Q: The surface to be covered here belongs to a RelE/ParE family toxin of a type II toxin-antitoxin system, from the Terrabacteria group. What chemical problem does it pose?

A: It mixes opposites. One helical face carries several arginines, with greasy side chains such as phenylalanine and isoleucine between them and glutamates close by. Beside it, a strand offers backbone groups that need hydrogen-bonding partners. A binder has to answer positive charge, cover grease and pair with the strand, all at once.

Q: Here are the two chains, each numbered sequentially from its first residue.
Target toxin: MNLKYKVTFSSEAEKNLRKIDRVTARRIFISLEELSNDPFNNPNTKKMKGKEGMIFRLRVGAYRIIYEVLNNELIIFVVRIGPRGDIYK
Starting binder: QIEEELKKFPNELIEYKEEDDPFWIWFSKKGLAFLFTNGGLTFVPLSFKEGLEVIKKHKEKVEKALKELEKEDPESAEKIKKFIELLKKLQ

Computed backbone of the complex, before any changes:
């Protein structure tokens, strides 16, 4: 089972991850590994309305991961990570 | 043989967040993935051999992170130590 996409992180997402406990981070990495294999058929994802391009949200428990799929480059670019209430505003 | 043992390894994460250059290492049966702030690796699995070389390059940081993990989750720390010892045998 080969990973099809590279996962990269914005500076904001890296700062977000520094604030997240290890248990949650572990779940996030599990989910990102799954996403990197198939970013389009994951049941925990939704495309974000009103956004230009291929921007999605991935749900991991109480956390959401906002990411963009750069399909030509085979890159998943993680923009932000945070609790549901914080991530959209 | 060694590779078959590595396939049994559960997913584990170590992190080091106390300095200006934090890192995360993801251990899985598919390989190792690294995230370093400010120009480190992206989260892309490396081969087991390539991953071991990165661990060796950052030996002191990895050892510190494992000591902190031992305090929080000794079972996970032990699994990661065993995984690293298996990687060394692939050389």
How does the starting binder meet that surface?

A: Binder Glu12 and Asp73 form salt bridges with target arginines, Glu12 with Arg22 and Arg26, Asp73 with Arg22. Binder Leu13, Trp24 and Trp26 cover the helix around target Phe29, and binder Phe43 pairs backbone to backbone with target Val7. Structures and outcomes alike are computed: a prediction model's view of the interface settles each comparison, not an experiment.

Q: Consider a variant with Phe43Leu and Pro45Phe. Binder Phe43, in a loop, pairs with the backbone of target Val7 and touches Val7, Phe29, Leu32 and Glu33. Binder Pro45, on the following strand, rests against target Leu3.

A: The modelled interaction gets stronger, and both mutations are carried forward. Leu43 keeps the backbone pairing and its contact with Val7 and Phe29, while Phe45 reaches target Glu33 and Ser36. Binder Leu41 also gains a backbone pairing with target Phe9. The larger side chain at 45 probably covers more surface, but the two mutations can't be separated.

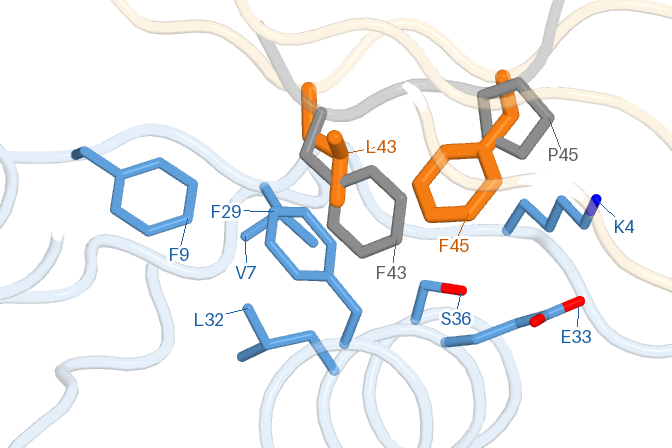
Binder mutations Phe43Leu and Pro45Phe near target Val7, Phe29, Glu33 and Ser36, with old side chains in gray, new ones in orange and target residues in blue. Dashes in these pictures mark polar contacts in a single prediction; the text counts only contacts that most of the models share.

Q: Next, Leu13Ile with Leu41Ile. Binder Leu13, on the first strand, hydrogen-bonds through its backbone to target Arg22 and sits against Ala25, Arg26 and Phe29. Binder Leu41 pairs with the backbone of target Phe9 and touches Glu14.

A: The modelled interaction gets much weaker, so the best design so far stays as it was. The model finds no trustworthy placement for this variant, so its contacts can't be read. Isoleucine is as greasy as leucine but branched closer to the backbone, so shape may matter at one or both positions.

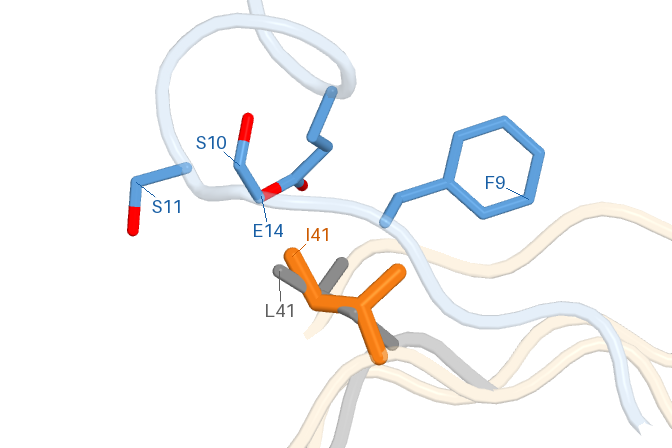
Binder mutation Leu41Ile near target Phe9, Ser10, Ser11 and Glu14.

Q: What about aromatic rings, in a variant with Leu13Tyr and Leu43Tyr? Leu13 covers target Ala25, Arg26 and Phe29; Leu43 lies on Val7 and Phe29.

A: Here too the modelled interaction becomes much weaker, and the best design so far is kept. Both tyrosines hold their backbone hydrogen bonds and even touch more target residues. Elsewhere, though, binder Lys17 loses its side-chain hydrogen bond to the backbone of target Arg18, and Glu15 leaves Arg22. Perhaps the bulkier rings disturb their neighbours.

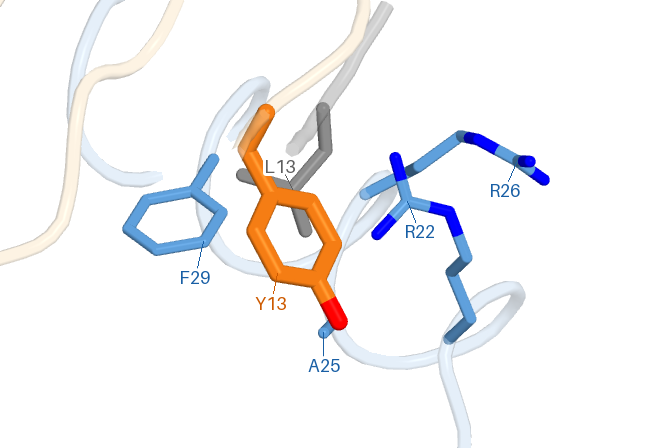
Binder mutation Leu13Tyr near target Arg22, Ala25, Arg26 and Phe29.

Q: Now Lys17Asn and Ser28Glu. The side chain of binder Lys17, in a loop, hydrogen-bonds to the backbone of target Arg18 and Ile20, and its own backbone bonds to Arg18. Binder Ser28 hydrogen-bonds to target Glu33.

A: A large loss: the modelled interaction is much weaker, and neither mutation is kept. No reliable placement emerges. Asparagine is shorter than lysine, and a glutamate at 28 would put negative charge near the target's own Glu33; either could contribute.

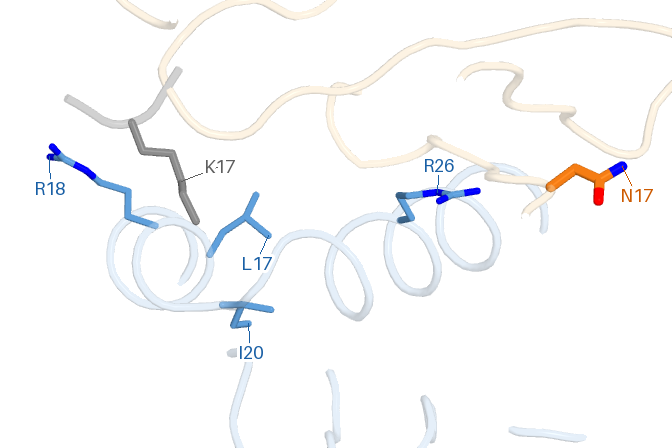
Binder mutation Lys17Asn, with the variant laid onto the earlier design's pose, near target Leu17, Arg18, Ile20 and Arg26.

Q: Try Glu15Arg together with Leu43Ala. Binder Glu15 lies against target Arg22, and Leu43 against Val7 and Phe29.

A: The modelled interaction weakens greatly, leaving the best design so far in place. Again the model commits to no clear arrangement. An arginine facing Arg22 sets like charges together, and alanine offers little to cover Phe29, but the pair can't be untangled.

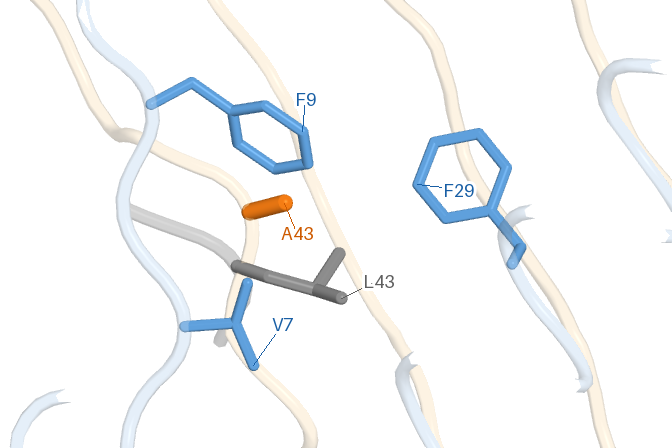
Binder mutation Leu43Ala near target Val7, Phe9 and Phe29.

Q: Suppose position 43 returns to its starting residue, Leu43Phe, alongside Ser76Glu. Leu43 touches target Val7 and Phe29, while binder Ser76, on a helix, only grazes Arg22 and Arg26.

A: Much weaker again, as modelled, so both changes are dropped. The contacts are too uncertain to interpret. Phe43 now shares the region with Phe45 rather than Pro45, so crowding is possible, though the glutamate may be involved too.

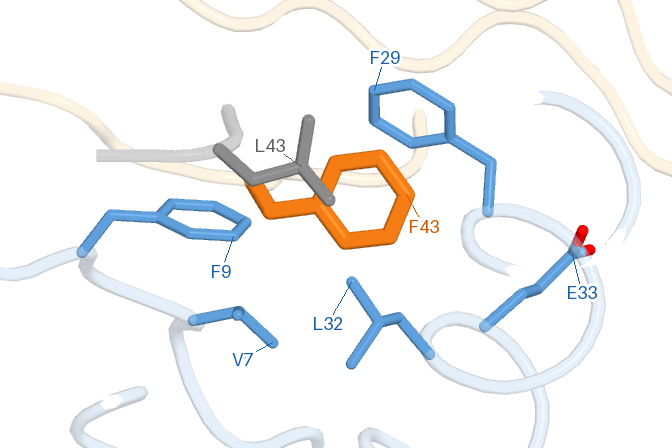
Binder mutation Leu43Phe near target Val7, Phe9, Phe29, Leu32 and Glu33.

Q: A single change this time: Glu12Tyr. Binder Glu12 forms salt bridges with target Arg22 and Arg26.

A: The modelled interaction gets much weaker, and this time one mutation accounts for it. The best design so far keeps Glu12. The new pose is not dependable, but tyrosine carries no negative charge to answer the two arginines, which is the likeliest reason.

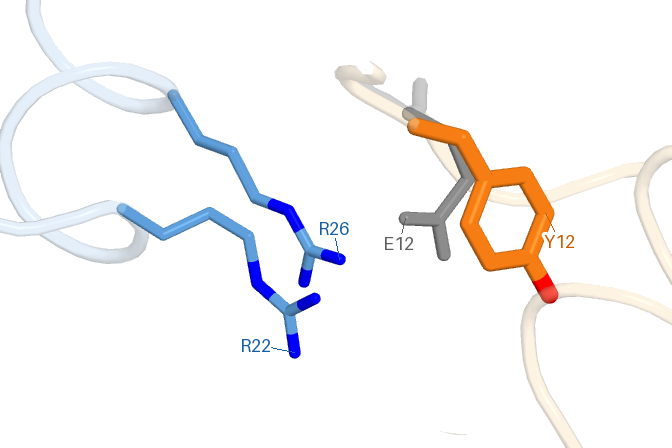
Binder mutation Glu12Tyr near target Arg22 and Arg26.

Q: Then Asp20Lys with Leu41Asn. Binder Asp20, in a loop, has no lasting contact with the target. Leu41 pairs with the backbone of target Phe9 and touches Phe9 and Glu14.

A: The modelled interaction gets stronger, and both mutations join the best design so far. Asn41 keeps the backbone pairing and adds a side-chain hydrogen bond to the backbone of Phe9; Lys20 just grazes target Arg18. The added bond is a plausible reason, but the lysine's share is unknown.

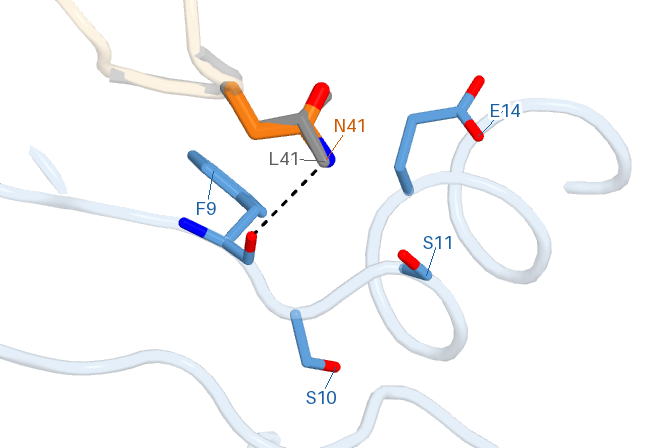
Binder mutation Leu41Asn near target Phe9, Ser10, Ser11 and Glu14.

Q: Consider Leu13Trp and Lys17Glu. Leu13 covers target Ala25, Arg26 and Phe29, and Lys17 bonds to the backbone of Arg18 and Ile20.

A: The modelled interaction becomes much weaker, so the best design so far is unchanged. Trp13 still covers the same patch, and binder Glu15 gains a salt bridge with target Arg18. But Glu17 hardly meets Arg18, and the backbone hydrogen bonds from binder Glu18 and Glu19 to Arg18 vanish. Losing the lysine's hydrogen bonds may cost more than the new charge pairing returns.

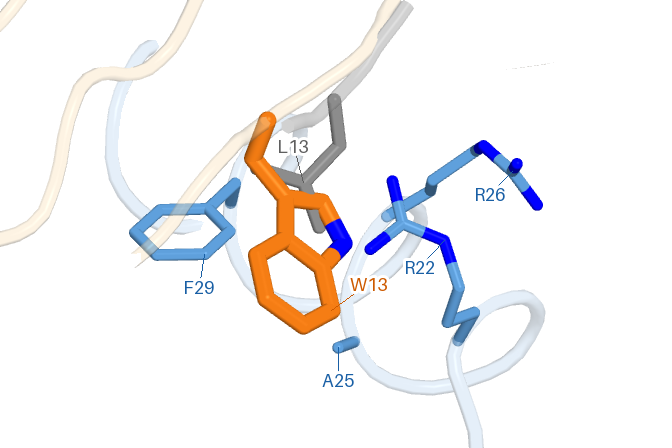
Binder mutation Leu13Trp near target Arg22, Ala25, Arg26 and Phe29.

Q: Another single change, Thr37Ile. Binder Thr37, in a loop, touches target Glu14.

A: The modelled interaction gets stronger, and Ile37 is carried forward. Oddly, Ile37 has no lasting contact with the target. Binder Phe36 now meets Glu14, while Asn41 loses its packing against Phe9 and Glu14 but keeps its hydrogen bonds. These contacts don't explain the gain.

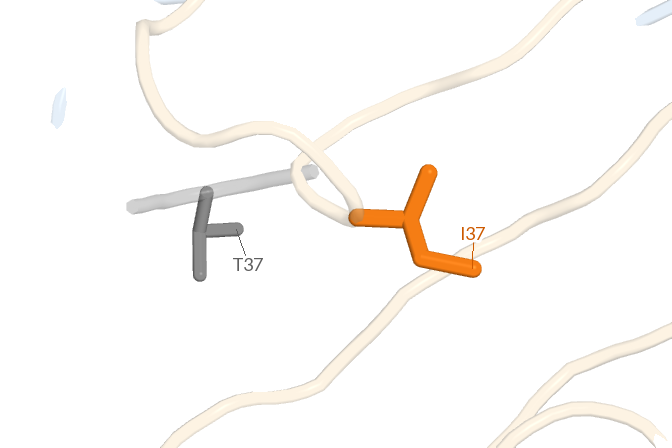
Binder mutation Thr37Ile, with the old binder laid onto the new pose and no target residue close enough to be drawn.

Q: What of Lys20Arg, alone? Lys20 only grazes target Arg18.

A: The modelled interaction is essentially unchanged, so Lys20 stays. Arginine brushes Arg18 just as lightly. The swap preserves positive charge at a position with little contact, so a small effect is unsurprising.

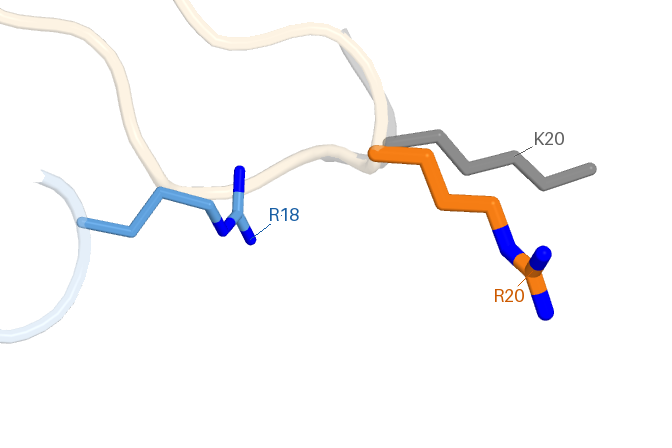
Binder mutation Lys20Arg near target Arg18.

Q: Leu13Ala and Leu43Arg come together next. Leu13 covers target Ala25, Arg26 and Phe29; Leu43 covers Val7, Phe29 and Leu32.

A: The modelled interaction gets much weaker, and the best design so far stands. No dependable pose is available. Alanine is small, and arginine brings charge to a greasy spot, so lost hydrophobic cover is a reasonable inference for the pair.

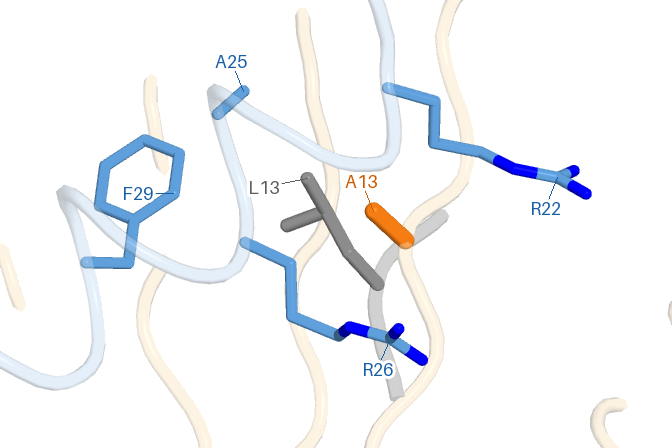
Binder mutation Leu13Ala near target Arg22, Ala25, Arg26 and Phe29.

Q: And Leu13His with Phe45Leu? Leu13 has the same neighbours, while Phe45 touches target Leu3, Glu33 and Ser36.

A: The modelled interaction is plainly weaker, though the drop is less severe than a collapse, and neither mutation is kept. His13 keeps the backbone hydrogen bond to Arg22 but no longer touches Ala25 or Phe29. Leu45 meets target Met1 and Leu3, giving up Glu33 and Ser36. Reduced cover at both places fits the result.

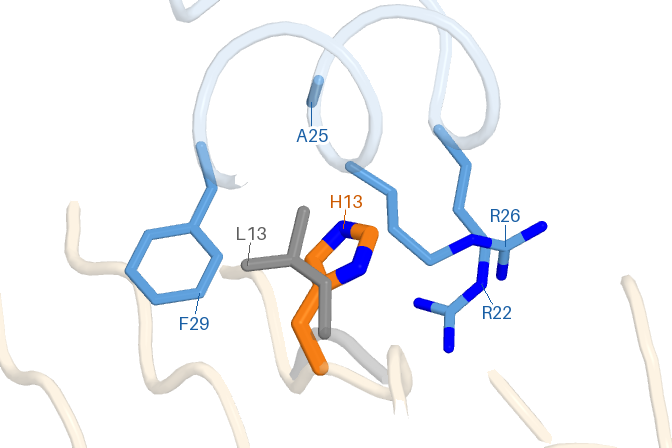
Binder mutation Leu13His near target Arg22, Ala25, Arg26 and Phe29.

Q: Take Trp26Asn and Leu35Met. Binder Trp26, on the second strand, covers target Arg26, Phe29 and Ile30 and hydrogen-bonds to Glu33. Binder Leu35 sits on Phe9.

A: The modelled interaction gets much weaker, so both originals remain. Asn26 touches only Phe29, whereas Met35 holds Phe9 and adds Phe29. Binder Glu12 also loses its salt bridge with Arg22. A small polar side chain is a poor substitute for tryptophan's greasy cover, which may explain much of the loss.

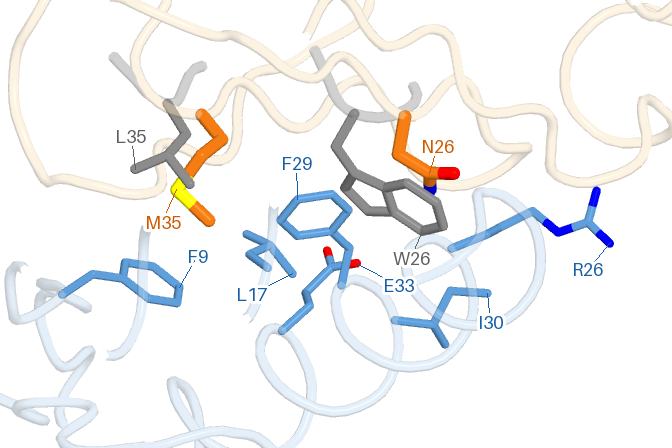
Binder mutations Trp26Asn and Leu35Met near target Phe9, Arg26, Phe29, Ile30 and Glu33.

Q: How about Leu35Ile with Phe36Tyr? Leu35 touches target Phe9, and Phe36 touches Glu14.

A: There is no real change in the modelled interaction, and the best design so far is retained. Ile35 still meets Phe9, and Tyr36 still meets Glu14. Both swaps preserve general character, greasy for greasy and ring for ring.

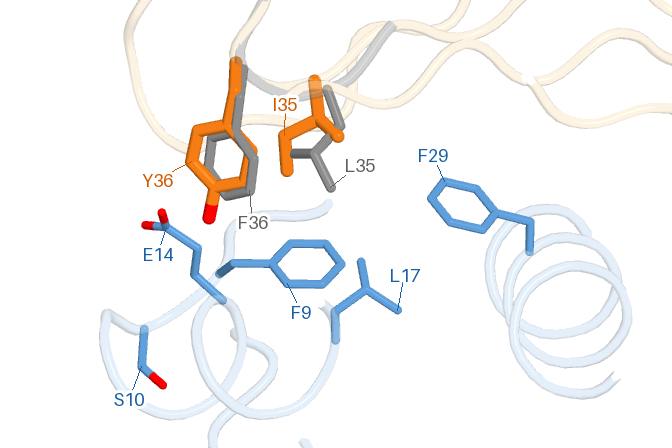
Binder mutations Leu35Ile and Phe36Tyr near target Phe9, Ser10, Glu14, Leu17 and Phe29.

Q: Trp26 changes again, in Trp26Leu with Asn41Asp. Trp26 has the contacts already described; Asn41 pairs with the backbone of target Phe9 and adds a side-chain hydrogen bond to it.

A: The modelled interaction holds about level, so neither mutation is adopted. Leu26 still covers Phe29 and Ile30, but its hydrogen bond to Glu33 is gone, as is the one from binder Ser28. Asp41 keeps only the backbone pairing. Retaining the greasy contacts may be what limits the damage.

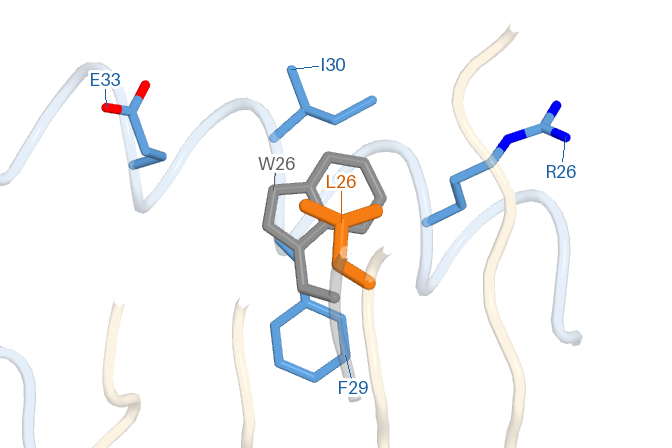
Binder mutation Trp26Leu near target Arg26, Phe29, Ile30 and Glu33.

Q: Now two reversions, Asn41Leu and Phe45Pro. Asn41 bonds to the backbone of target Phe9, and Phe45 touches Leu3, Glu33 and Ser36.

A: The modelled interaction gets much weaker, and the best design so far keeps Asn41 and Phe45. Leu41 regains packing on Phe9 and Glu14 but loses the side-chain hydrogen bond, while Pro45 touches only Leu3. Both losses could matter, and their shares can't be told apart.

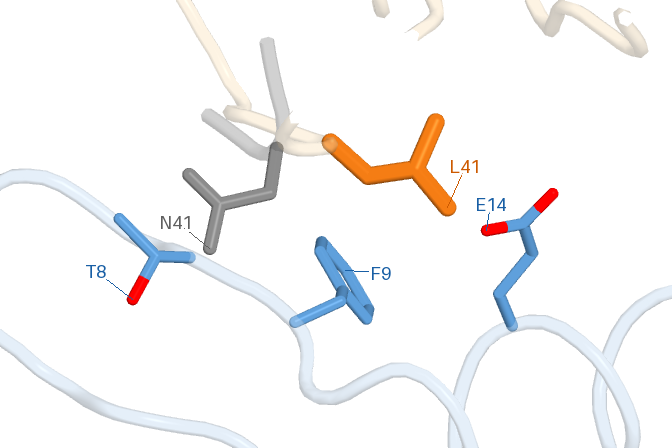
Binder mutation Asn41Leu near target Thr8, Phe9 and Glu14.

Q: What happens with Asn11His and Phe45Asn? Binder Asn11, in a loop, touches target Ile30; Phe45 has the contacts just given.

A: The modelled interaction becomes much weaker, so both are rejected. His11 still touches Ile30, but Asn45 reaches only Leu3, and binder Leu43 loses Leu32. The loss of the aromatic ring at 45 is the more visible change, though histidine's part remains open.

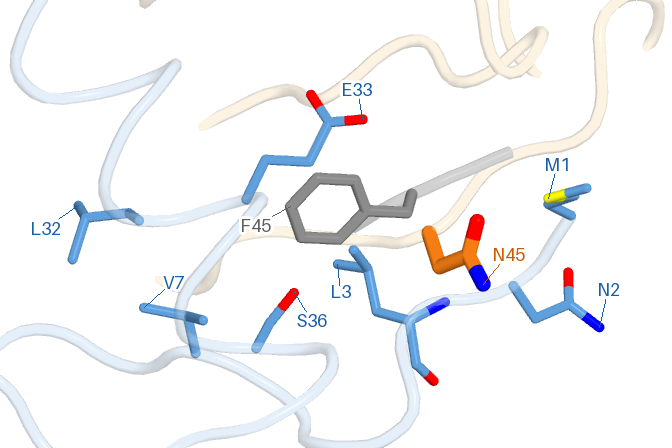
Binder mutation Phe45Asn near target Leu3, Val7, Leu32, Glu33 and Ser36.

Q: Finally for position 13, Leu13Glu, paired with Ser28Arg. Leu13 covers target Ala25, Arg26 and Phe29, and Ser28 hydrogen-bonds to Glu33.

A: The modelled interaction gets much weaker, and the best design so far is left intact. The pose is unreliable. Each new charge has an opposite charge nearby on the target, yet that doesn't rescue the pair; a charged side chain probably suits the greasy patch under position 13 poorly.

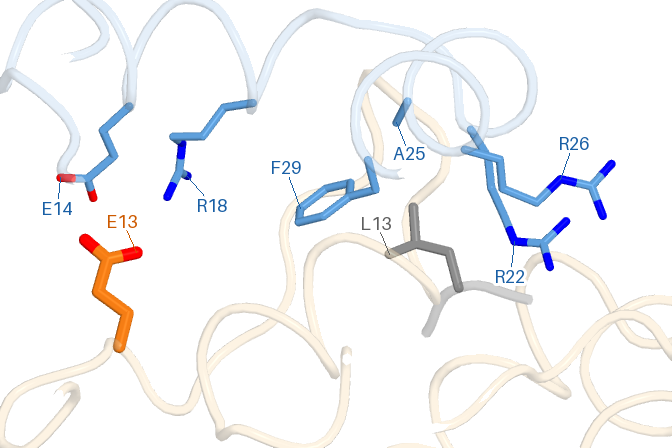
Binder mutation Leu13Glu, with the variant laid onto the earlier design's pose, near target Arg18, Arg22, Ala25, Arg26 and Phe29.

Q: Which design comes out best overall?

A: The one carrying Phe43Leu, Pro45Phe, Asp20Lys, Leu41Asn and Thr37Ile. Its modelled interaction is much stronger than the starting binder's, with a confidently predicted interface. Whether it binds in reality is unknown.
Best binder: QIEEELKKFPNELIEYKEEKDPFWIWFSKKGLAFLFINGGNTLVFLSFKEGLEVIKKHKEKVEKALKELEKEDPESAEKIKKFIELLKKLQ

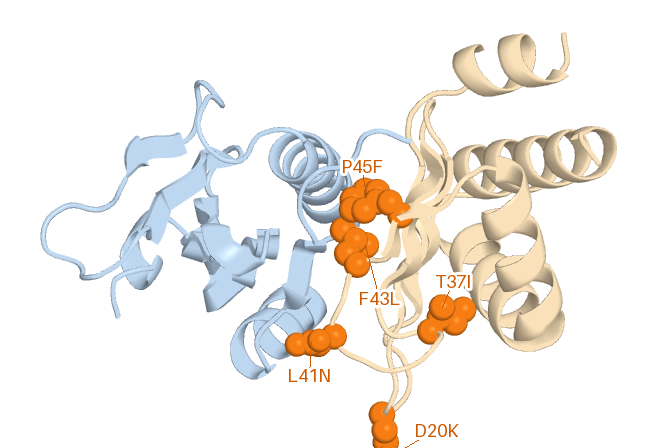
The whole final complex, with the target in pale blue, the binder in pale orange and the side chains that differ from the start as orange spheres.

Q: So what does this target want from a binder?

A: The predictions favor a negative charge at binder position 12, facing target Arg22 and Arg26; that is the clearest lesson, because Glu12Tyr was tested alone. They also favor leucine at 13, over target Ala25, Arg26 and Phe29. Isoleucine, alanine, aromatic and charged replacements all came out weaker there, though always with a second mutation.

Position 43 seems to want a medium-sized greasy side chain against Val7 and Phe29, and position 45 a phenylalanine reaching Glu33 and Ser36; partner mutations blur both. At 26, greasy cover of Phe29 and Ile30 looks more important than tryptophan itself, since leucine held level. At 35, leucine and isoleucine both serve against Phe9.

Asparagine at 41 suits the backbone of Phe9, though aspartate is tolerated in the one pairing tried. Lysine at 17 appears useful for bonding to the backbone of Arg18 and Ile20, and its replacements fared badly only in combination. Position 20 accepts either lysine or arginine, and isoleucine at 37 helps for reasons the contacts don't show.

What to avoid, on these predictions, is losing the charge at 12, placing polar or charged groups over the greasy patches, and assuming that a bigger side chain with more contacts means a stronger interaction.